The target is the DUF5082 domain-containing protein from Cytobacillus, and the binder is an antibody Fv made of a heavy chain (VH) and a light chain (VL).

Target sequence: MSISYYTALLQQKKNELARLHTCNGQLEGTQQEFSHYRRTVLQPELTPHTWHGQNANEFEQKRESMLSSYDDLQGNQFNQVFNSLQNKMQSLQSEIQSIQQTISYLEAQERAKNQK

Starting binder, VH and VL: VH: EVQLVESGGGLVQPGGSLRLSCATSGFTFSEYFMSWVRQPPGKALEWLGFILDAANGYTTEYSASVKGRFSISRDNSQSILYLQMNTLRAEDSATYYCARLDTSEMTIVYWGQGTSVTVSS VL: DIVMTQSPSSLAVSAGEKVTMSCKSSQSIIFPFYNKALLAWYQQKPGQSPKLLIYWTSNRDSGVPDRFTGSGSGTDFTLTINGVQAEDLAVYYCKQYFDIPTFGGGTKLELK

In silico complex, binder last:
């Protein structure tokens, strides 16, 4: 392909990388919000001295289930998405570098042809 | 479903002109680079050229065999790709394919069904 | 222009056999910094448009069966079909797209 094709391709890959950087920042913000909400689920603390019985046990079971869901989302699901995103961004950065080097190579070849 | 449908082929005399059209659907046409390829009867495929998107000024490139005689253009509002063929020669007789260039593969992934052009006196 | 030479021009095989076909470029199509050749393989069945099989020398396009394997480096490239099936009867074209794209002359695959 021509230098003009590789230049256009380079710009498309740079734009994709910029969108992935934005996506990563949004996911980090969402993860921080989930961490905040997890802390609020721990409040107020129920103690054996203040409340007993069937309803207290069911409340604690629901709270533990909710915390388990938050922990799975935060620890497992967010990390899986971040890892996939980071791998894509690294692959894309490598592509961008290779296209830039290809353009420089083709430009040098054109200069060599024009030196008669 | 990605579809590329060529039309406008036919019989034309040497030195004549013909414009081929490629109606596209099933994708955002304006986001893709497009290409034309031809195949003479019973022979190998020959790449003709490409056209870039609006962000790249609709830049075109052509093979040496057609440069100066053929012109690629696009209408993003109608999602149509064009090939203007001028100063036609007998060796231009072929099936002409519209093609979509995909940037991940860096090559042609989708092809139309082709339209036949015969240059004969 | 980069000339692509395919061999053989045709071959006949029995179903289930392993098939190997060659594509050679007149010059290297590896980018010095990319470490991969810009080489594709296309399948064209009788009366049909070409279909992409392999890009970047060895990457199968989506939906292409595992029996299709591309390999090679520099100037010498190979398409291998491991266990030929009736639907694989076609002409196979290699294409370089490092520079102005050029196709090979094709290899026709027939069943005995």
């Amino acid at each position: 392909m021509s230098i003009s094709y590789y230049t256009a391709l380079l710009q498309q890959k740079k734009n994709e990388l910029a969108r992935l950087h934005t996506c990563n920042g949004q996911l980090e913000g969402t993860q921080q919000e989930f961490s905040h909400y997890r802390r609020t689920v721990l409040q107020p603390e129920l103690t054996p001295h203040t409340w007993h019985g069937q309803n207290a046990n069911e409340f604690e079971q629901k709270r533990e289930s909710m915390l388990s869901s938050y922990d799975d989302l935060q620890g497992n699901q967010f990390n899986q998405v971040f890892n996939s995103l980071q791998n894509k961004m690294q692959s894309l950065q490598s592509e961008i570098q290779s296209i830039q080097q290809t353009i420089s190579y083709l430009e040098a070849q054109e200069r060599a042809k024009n030196q008669k | 479903e990605v579809q590329l449908v060529e039309s406008g082929g036919g019989l034309v005399q040497p030195g004549g002109s013909l414009r081929l059209s490629c109606a596209t659907s099933g994708f955002t046409f304006s986001e893709y680079f497009m290409s034309w390829v031809r195949q003479p009867p019973g022979k190998a495929l020959e790449w003709l050229g490409f056209i870039l998107d609006a962000a790249n000024g609709y830049t075109t490139e052509y093979s040496a065999s057609v440069k100066g005689r053929f012109s690629i253009s696009r209408d993003n509002s109608q999602s149509i790709l064009y090939l203007q063929m001028n100063t036609l020669r007998a060796e231009d007789s072929a099936t002409y394919y519209c093609a979509r260039l995909d940037t991940s593969e860096m090559t042609i992934v989708y092809w139309g069904q082709g339209t036949s052009v015969t240059v004969s006196s | 222009d980069i000339v692509m030479t395919q061999s053989p021009s045709s071959l006949a095989v029995s179903a289930g056999e392993k098939v190997t076909m060659s594509c050679k470029s007149s010059q290297s199509i590896i980018f010095p910094f990319y470490n991969k050749a810009l080489l594709a393989w296309y399948q064209q069945k009788p009366g049909q448009s070409p279909k992409l099989l392999i890009y970047w020398t060895s990457n199968r396009d989506s939906g292409v069966p595992d029996r299709f394997t591309g390999s090679g480096s520099g100037t010498d490239f190979t398409l291998t079909i491991n266990g030929v099936q009736a639907e694989d009867l076609a002409v196979y074209y290699c294409k370089q797209y490092f520079d102005i794209p050029t196709f090979g002359g094709g290899t026709k695959l027939e069943l005995k």

Every structure and every binding outcome described here was computed, and none was measured. Residues are numbered sequentially along each chain.

## Trial 1: VH 33 and VL 34

Relative to the current lead, here the starting design, the replacements Phe33 to Ala in VH and Tyr34 to Asn in VL were predicted to make a poorer binder of the target. Phe33, in CDR-H1, had packed against the target's Tyr5 and Ala8, and Tyr34, in CDR-L1, against its Ser98. Neither new side chain kept a steady contact. Both are much smaller and lack an aromatic ring, which probably left surface uncovered. The starting design stayed the lead.

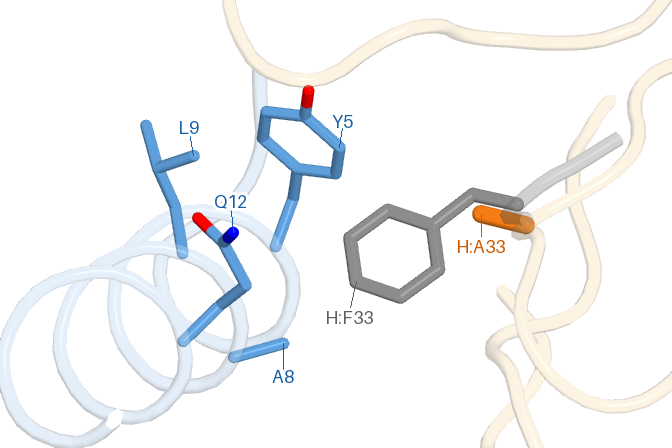
VH Phe33 to Ala, with the old side chain in gray, the new one in orange and the target's Tyr5, Ala8, Leu9 and Gln12 in blue. Each close-up shows one of several predicted models, with close polar atoms joined by dashes; some don't hold up in repeat predictions, and the text doesn't count them.

## Trial 2: VL 38 and VL 100

With Leu38 to Asn in CDR-L1 and Ile100 to Leu in CDR-L3, both in VL, the binder was predicted to bind the target plausibly better than the current lead. The two sites had only grazed the target, at Tyr6 and Met1 respectively, and still did so afterward. Elsewhere, VH Phe33 gained the target's Leu9 and VH Leu52 gained Ser4 and Tyr5, while VH Leu101 lost Met1. The direct contacts do not explain the gain. Both replacements were carried forward.

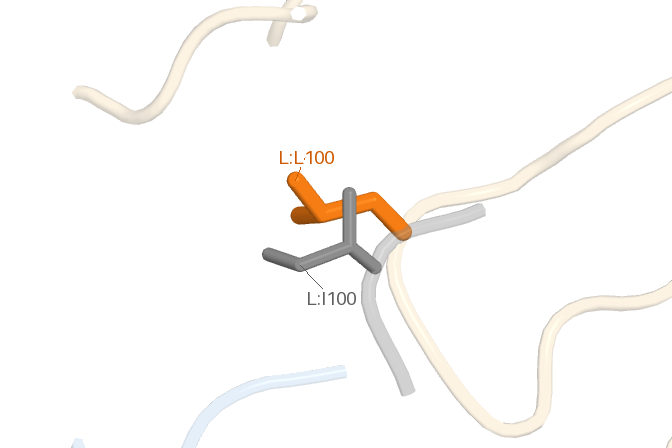
VL Ile100 to Leu, with no target residue close enough to be drawn.

## Trial 3: VH 50 and VL 31

Think of Phe50 to Ile in VH together with Phe31 to Tyr in VL as a large predicted downgrade to binding. In the current lead, Phe50 of CDR-H2 packed on the target's Met1 and Tyr5, and Phe31 of CDR-L1 on Thr102 and Tyr105. The model could not place the new variant dependably, so its contacts cannot be compared. One inference is that Ile gave up an aromatic ring while Tyr brought a polar hydroxyl to a largely greasy site. The lead was unchanged.

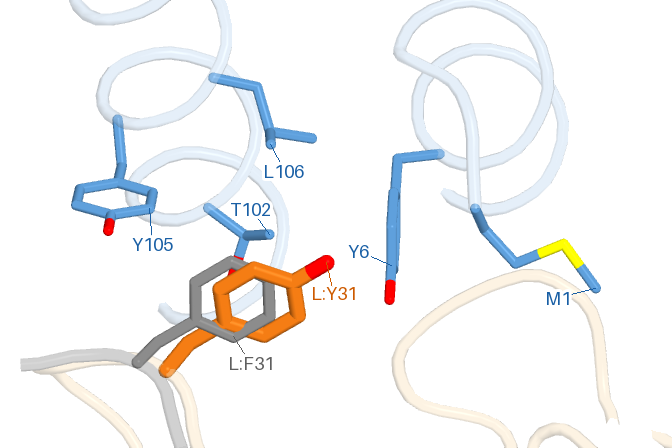
VL Phe31 to Tyr, shown with the target's Met1, Tyr6, Thr102, Tyr105 and Leu106.

## Trial 4: VH 103 and VL 98

The affinity of the variant with Thr103 to Glu in VH and Phe98 to Leu in VL, set against the current lead, was predicted to come out behind. Thr103, in CDR-H3, had packed on the target's Leu9, with a backbone hydrogen bond to Lys13. Glu103 kept both and added packing on Lys13, but it also sat near Glu16, whose like charge may have offset that gain. In CDR-L3, Leu98 kept its backbone pairing with Met1 and added a backbone hydrogen bond to Tyr6. The lead stayed as it was.

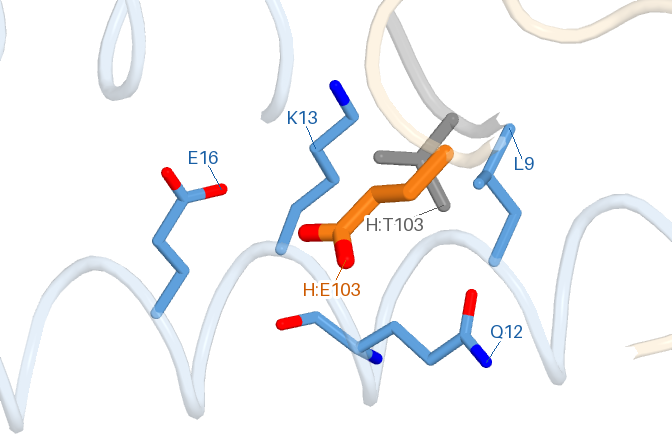
VH Thr103 to Glu, shown with the target's Leu9, Gln12, Lys13 and Glu16.

## Trial 5: VL 33 and VL 97

Phe33 to Leu and Tyr97 to Phe, both in VL, were likely detrimental to binding relative to the current lead, according to the prediction. Phe33, in CDR-L1, had packed on the target's Gln101, Thr102 and Tyr105; Leu33 met Gln97, Ser98 and Gln101 instead. In CDR-L3, Phe97 gained packing on Tyr5 and a backbone hydrogen bond to Tyr6. Losing the ring at position 33, and with it the contact to Tyr105, may have mattered, though the pair was not separated. Neither replacement was kept.

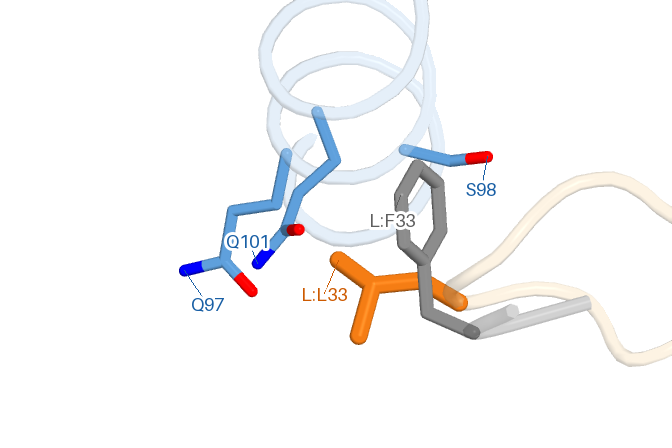
VL Phe33 to Leu, with the old binder laid onto the new pose, beside the target's Gln97, Ser98 and Gln101.

## Trial 6: VH 106 and VL 31

Relative to the current lead, Met106 to Phe in VH and Phe31 to His in VL were predicted to make a poorer binder of the target. Met106, in CDR-H3, had packed on the target's Leu9 and Ile99; Phe106 kept Leu9 but exchanged Ile99 for Tyr5. VL His31 gained hydrogen bonds to Tyr6 and Thr102, yet lost its packing on Tyr105. The new hydrogen bonds perhaps did not repay the cost of placing a more polar ring there. The lead held.

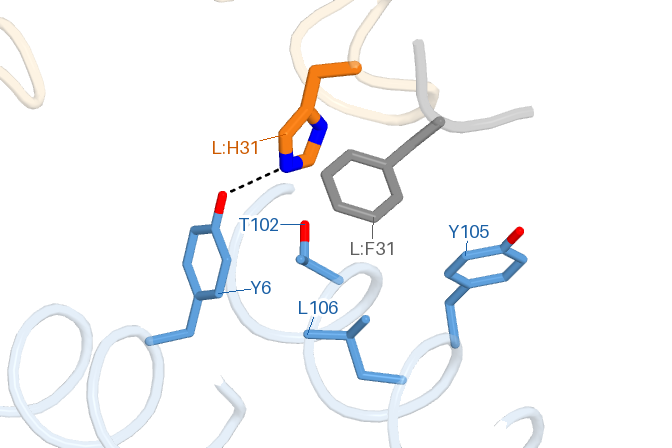
VL Phe31 to His, shown with the target's Tyr6, Thr102, Tyr105 and Leu106.

## Trial 7: VH 33 and 103, VL 32 and 33

With Phe33 to Tyr and Thr103 to Glu in VH, plus Pro32 to Ala and Phe33 to Ala in VL, the binder was predicted to bind the target plausibly better than the current lead. The whole pose shifted. VH Tyr33 kept only the target's Tyr5, Glu103 merely grazed Tyr5 and Gln12, and VL Ala33 now rested on Ile99. VH Phe50 and Glu61 both gained Ser2, and VH Met106 gained Tyr5. The smaller VL side chains may have let the binder resettle, but no single replacement can be credited. All four were carried forward.

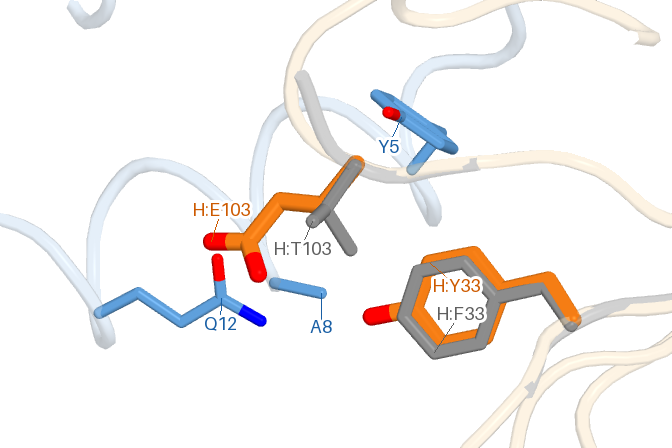
VH Phe33 to Tyr and Thr103 to Glu, with the old binder laid onto the new pose, beside the target's Tyr5, Ala8 and Gln12.

## Trial 8: VL 31 and VL 33

Think of Phe31 to Tyr with Ala33 to Lys, both in CDR-L1 of VL, as a large predicted downgrade to binding. In the shifted pose, Phe31 packed on the target's Tyr6, Leu9, Ile99 and Thr102, and Ala33 on Ile99. The variant could not be placed with confidence, so its new contacts are unknown. A long, charged Lys beside greasy Ile99 is a plausible problem, as is the added hydroxyl at position 31. The lead was unchanged.

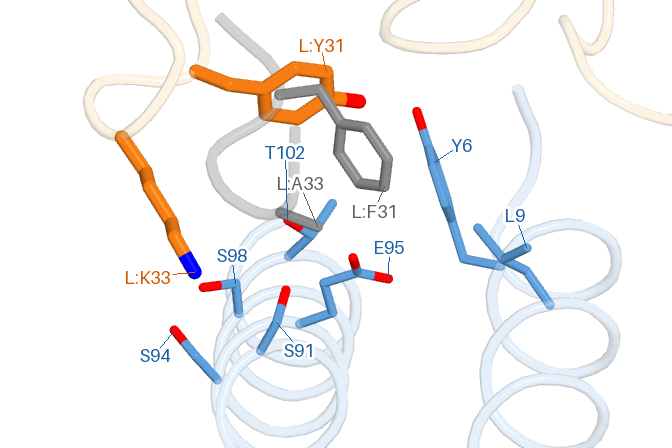
VL Phe31 to Tyr and Ala33 to Lys, with the variant laid onto the earlier design's pose, beside the target's Tyr6, Leu9, Ser91, Ser94, Glu95, Ser98 and Thr102.

## Trial 9: VL 31 and VL 100

The affinity of the variant with Phe31 to Leu and Leu100 to Ile in VL, set against the current lead, was predicted to come out far behind. Leu31 still packed on the target's Tyr6 and Thr102 but lost Leu9 and Ile99, and neighboring Ala33 also lost Ile99. Ile100 kept its contact with Ser2. The likeliest reading is that Leu, though greasy, was too small to replace the Phe ring. Neither replacement was kept.

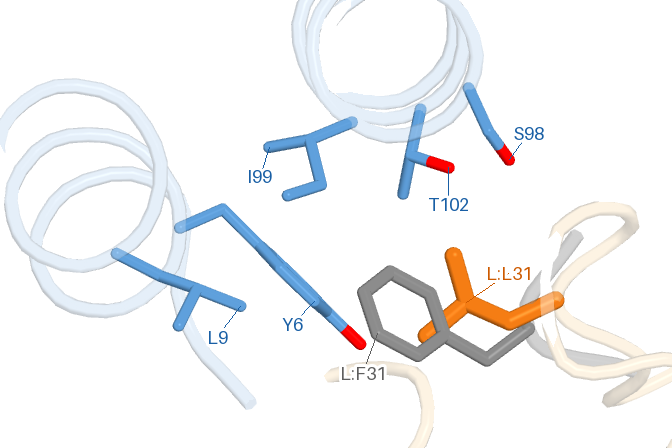
VL Phe31 to Leu, shown with the target's Tyr6, Leu9, Ser98, Ile99 and Thr102.

## Trial 10: VH 103 and VL 32

Glu103 to Thr in VH and Ala32 to Pro in VL, each restoring the starting residue, were likely detrimental to binding relative to the current lead, according to the prediction. Glu103 had only brushed the target's Tyr5 and Gln12, whereas Thr103 made a backbone hydrogen bond to Tyr5. Pro32 lightly touched Ser98 and Thr102. Meanwhile VL Phe31 lost Leu9 and Ala33 lost Ile99, so weaker greasy packing in CDR-L1 may account for the result. The lead kept Glu103 and Ala32.

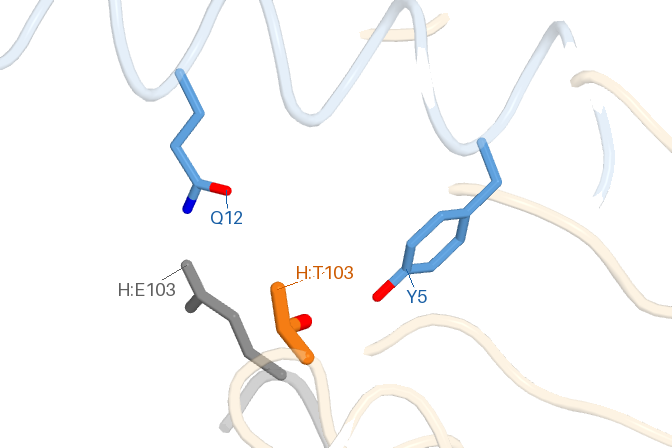
VH Glu103 to Thr, shown with the target's Tyr5 and Gln12.

## Trial 11: VH 33 and 50, VL 31 and 101

Relative to the current lead, Tyr33 to Phe and Phe50 to Leu in VH, with Phe31 to Ile and Pro101 to Ser in VL, were predicted to make a far poorer binder of the target. Tyr33 had packed on the target's Tyr5, Phe50 on Met1, Ser2 and Tyr5, and Phe31 on Tyr6, Leu9, Ile99 and Thr102; Pro101 only skimmed Met1. No dependable placement emerged for the variant. Two aromatic rings were lost at once, at 50 and 31, which could well explain the drop. The lead stayed put.

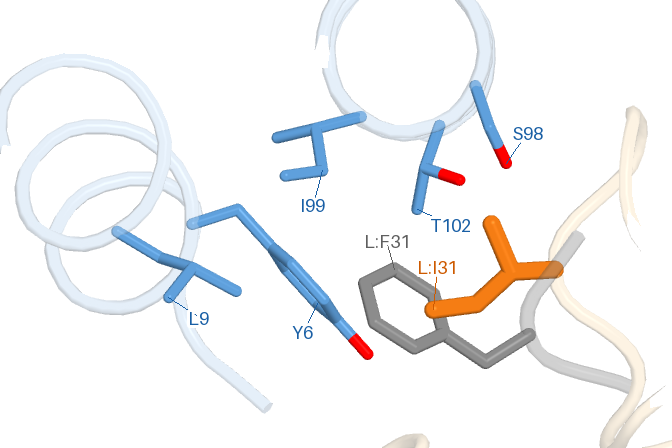
VL Phe31 to Ile, shown with the target's Tyr6, Leu9, Ser98, Ile99 and Thr102.

## Trial 12: VH 106 and VL 27

With Met106 to Val in VH and Gln27 to Tyr in VL, the binder was predicted to bind the target plausibly far worse than the current lead. Met106 had packed on the target's Met1, Tyr5 and Tyr6, and Gln27, in CDR-L1, had formed a hydrogen bond with Tyr105. The variant's pose was too uncertain to read. Val is shorter than Met and may not have filled the same space. Neither replacement was adopted.

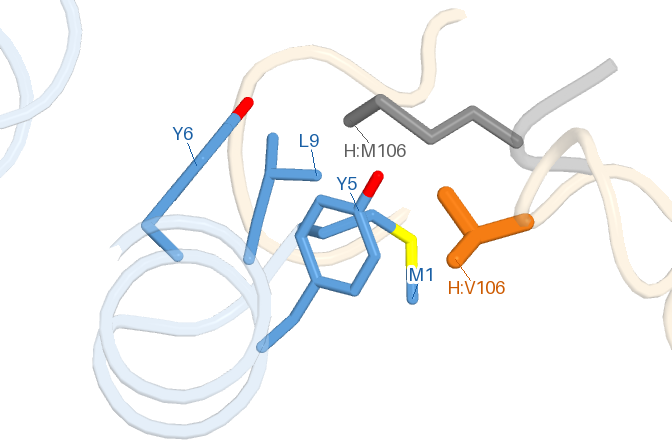
VH Met106 to Val, shown with the target's Met1, Tyr5, Tyr6 and Leu9.

## Trial 13: VL 29 and VL 37

Think of Ile29 to Val with Ala37 to Asn, both in CDR-L1 of VL, as a predicted upgrade to binding. Neither position had a steady contact with the target before or after. Nearby, Ala33 gained a backbone hydrogen bond to the target's Ser98, and VH Asn56 gained packing on Ala8, while Phe31 lost Thr102 and Asn38 lost a hydrogen bond to Tyr6. This mixed exchange does not clearly explain the gain. Both replacements were carried forward.

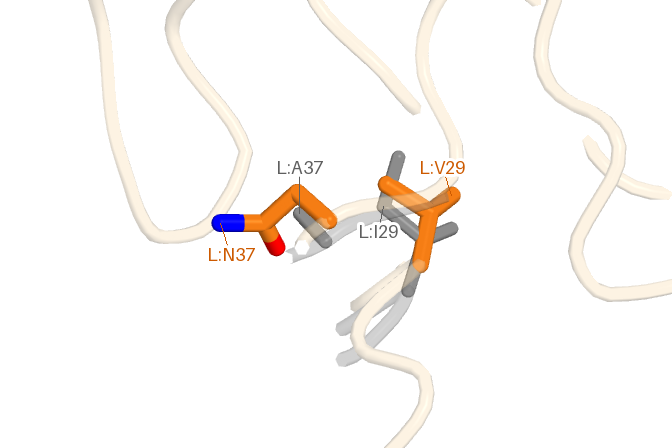
VL Ile29 to Val and Ala37 to Asn, with no target residue close enough to be drawn.

## Trial 14: VH 108 and VL 61

The affinity of the variant with Ile108 to Asp in VH and Asp61 to Ala in VL, set against the current lead, was predicted to come out about even. Position 108 lies in CDR-H3 and position 61 in CDR-L2, and neither touched the target steadily with either residue. VH Leu52 gained the target's Tyr5 and VL Tyr97 gained Met1, without a clear benefit. Distance from the target probably explains the small effect. The lead was left as it was.

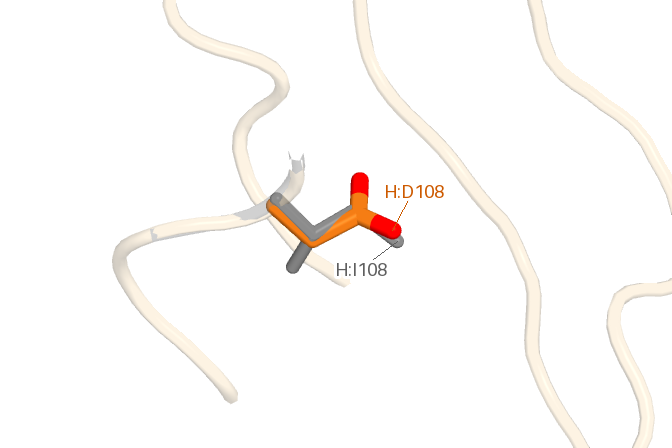
VH Ile108 to Asp, with no target residue close enough to be drawn.

## Trial 15: VH 105 and VL 61

Glu105 to Arg in VH and Asp61 to Ala in VL were likely close to neutral for binding relative to the current lead, according to the prediction. Glu105, in CDR-H3, made no steady contact with the target, and neither did Arg105, despite the reversed charge. Position 61 was equally remote. The only change was VL Phe98 gaining the target's Leu106. Again, side chains this far away probably had little to act on. The lead did not change.

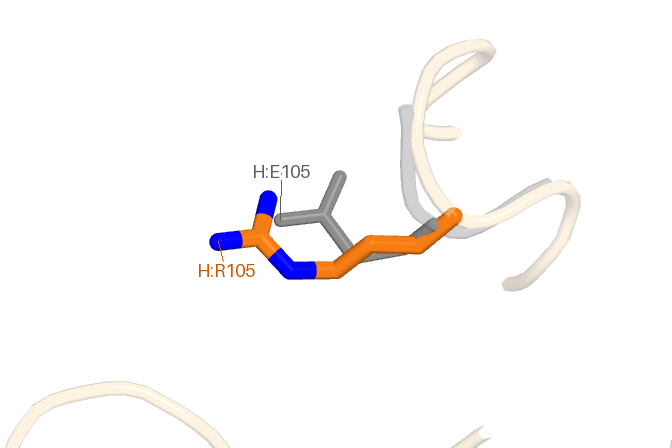
VH Glu105 to Arg, with no target residue close enough to be drawn.

## Trial 16: VL 34 and VL 100

Relative to the current lead, Tyr34 to Leu and Leu100 to Gln, both in VL, were predicted to make a far poorer binder of the target. Tyr34 had packed on the target's Lys13 and Glu95 and formed a hydrogen bond with Lys13; Leu34 held no steady contact. Gln100 gave up Ser2 for a faint touch on Met1, and Ala33 lost both Ser98 and Ile99. Leu cannot form Tyr's side-chain hydrogen bond, a likely part of the loss. The lead from trial 13 remained.

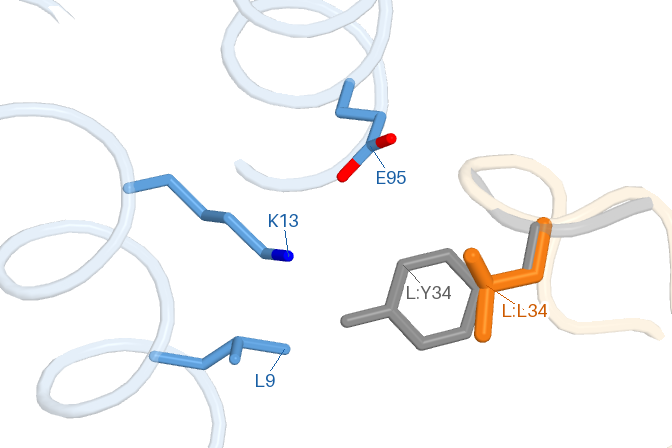
VL Tyr34 to Leu, shown with the target's Leu9, Lys13 and Glu95.

## The overall best

The best design was the one reached in trial 13, predicted to bind far better than the starting design, with moderate confidence in its interface.

Final binder, VH and VL: VH: EVQLVESGGGLVQPGGSLRLSCATSGFTFSEYYMSWVRQPPGKALEWLGFILDAANGYTTEYSASVKGRFSISRDNSQSILYLQMNTLRAEDSATYYCARLDESEMTIVYWGQGTSVTVSS VL: DIVMTQSPSSLAVSAGEKVTMSCKSSQSVIFAAYNKNNLAWYQQKPGQSPKLLIYWTSNRDSGVPDRFTGSGSGTDFTLTINGVQAEDLAVYYCKQYFDLPTFGGGTKLELK

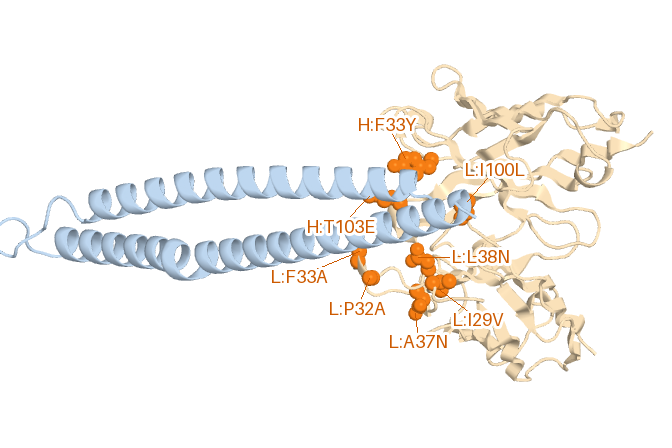
The whole final complex, with the target in pale blue, the binder in pale orange and the side chains that differ from the start as orange spheres.

## What this target wants from a binder

The predictions favor an aromatic, greasy core. VL Phe31, set among the target's Tyr6, Leu9 and Ile99, is the clearest case: Tyr, His, Leu and Ile all fell behind there, though always alongside another replacement. VH Phe50, against Met1, Ser2 and Tyr5, also looks best left as Phe, since Ile and Leu both appeared in much weaker variants. VH 33 seems to want an aromatic residue facing Tyr5, and Met106 did better than Phe or Val, with the same caution about partners.

VL 34 favors Tyr, which can pack and hydrogen bond near Lys13 and Glu95; Asn and Leu both accompanied losses. At VL 33, small Ala suits the shifted pose beside Ile99, where Lys did not. VL 97 to 99 pair with Met1 through their backbones, so that strand is worth preserving.

VH 103 depends on context: Glu belonged to a losing pair in the first pose and a winning group in the second. Far from the target, at VH 105 and 108 and VL 61, replacements changed little, yet VL 29 and 37 belonged to an improvement the contacts do not explain. Above all, the predictions advise against trimming the aromatic core or placing polar or charged groups within it.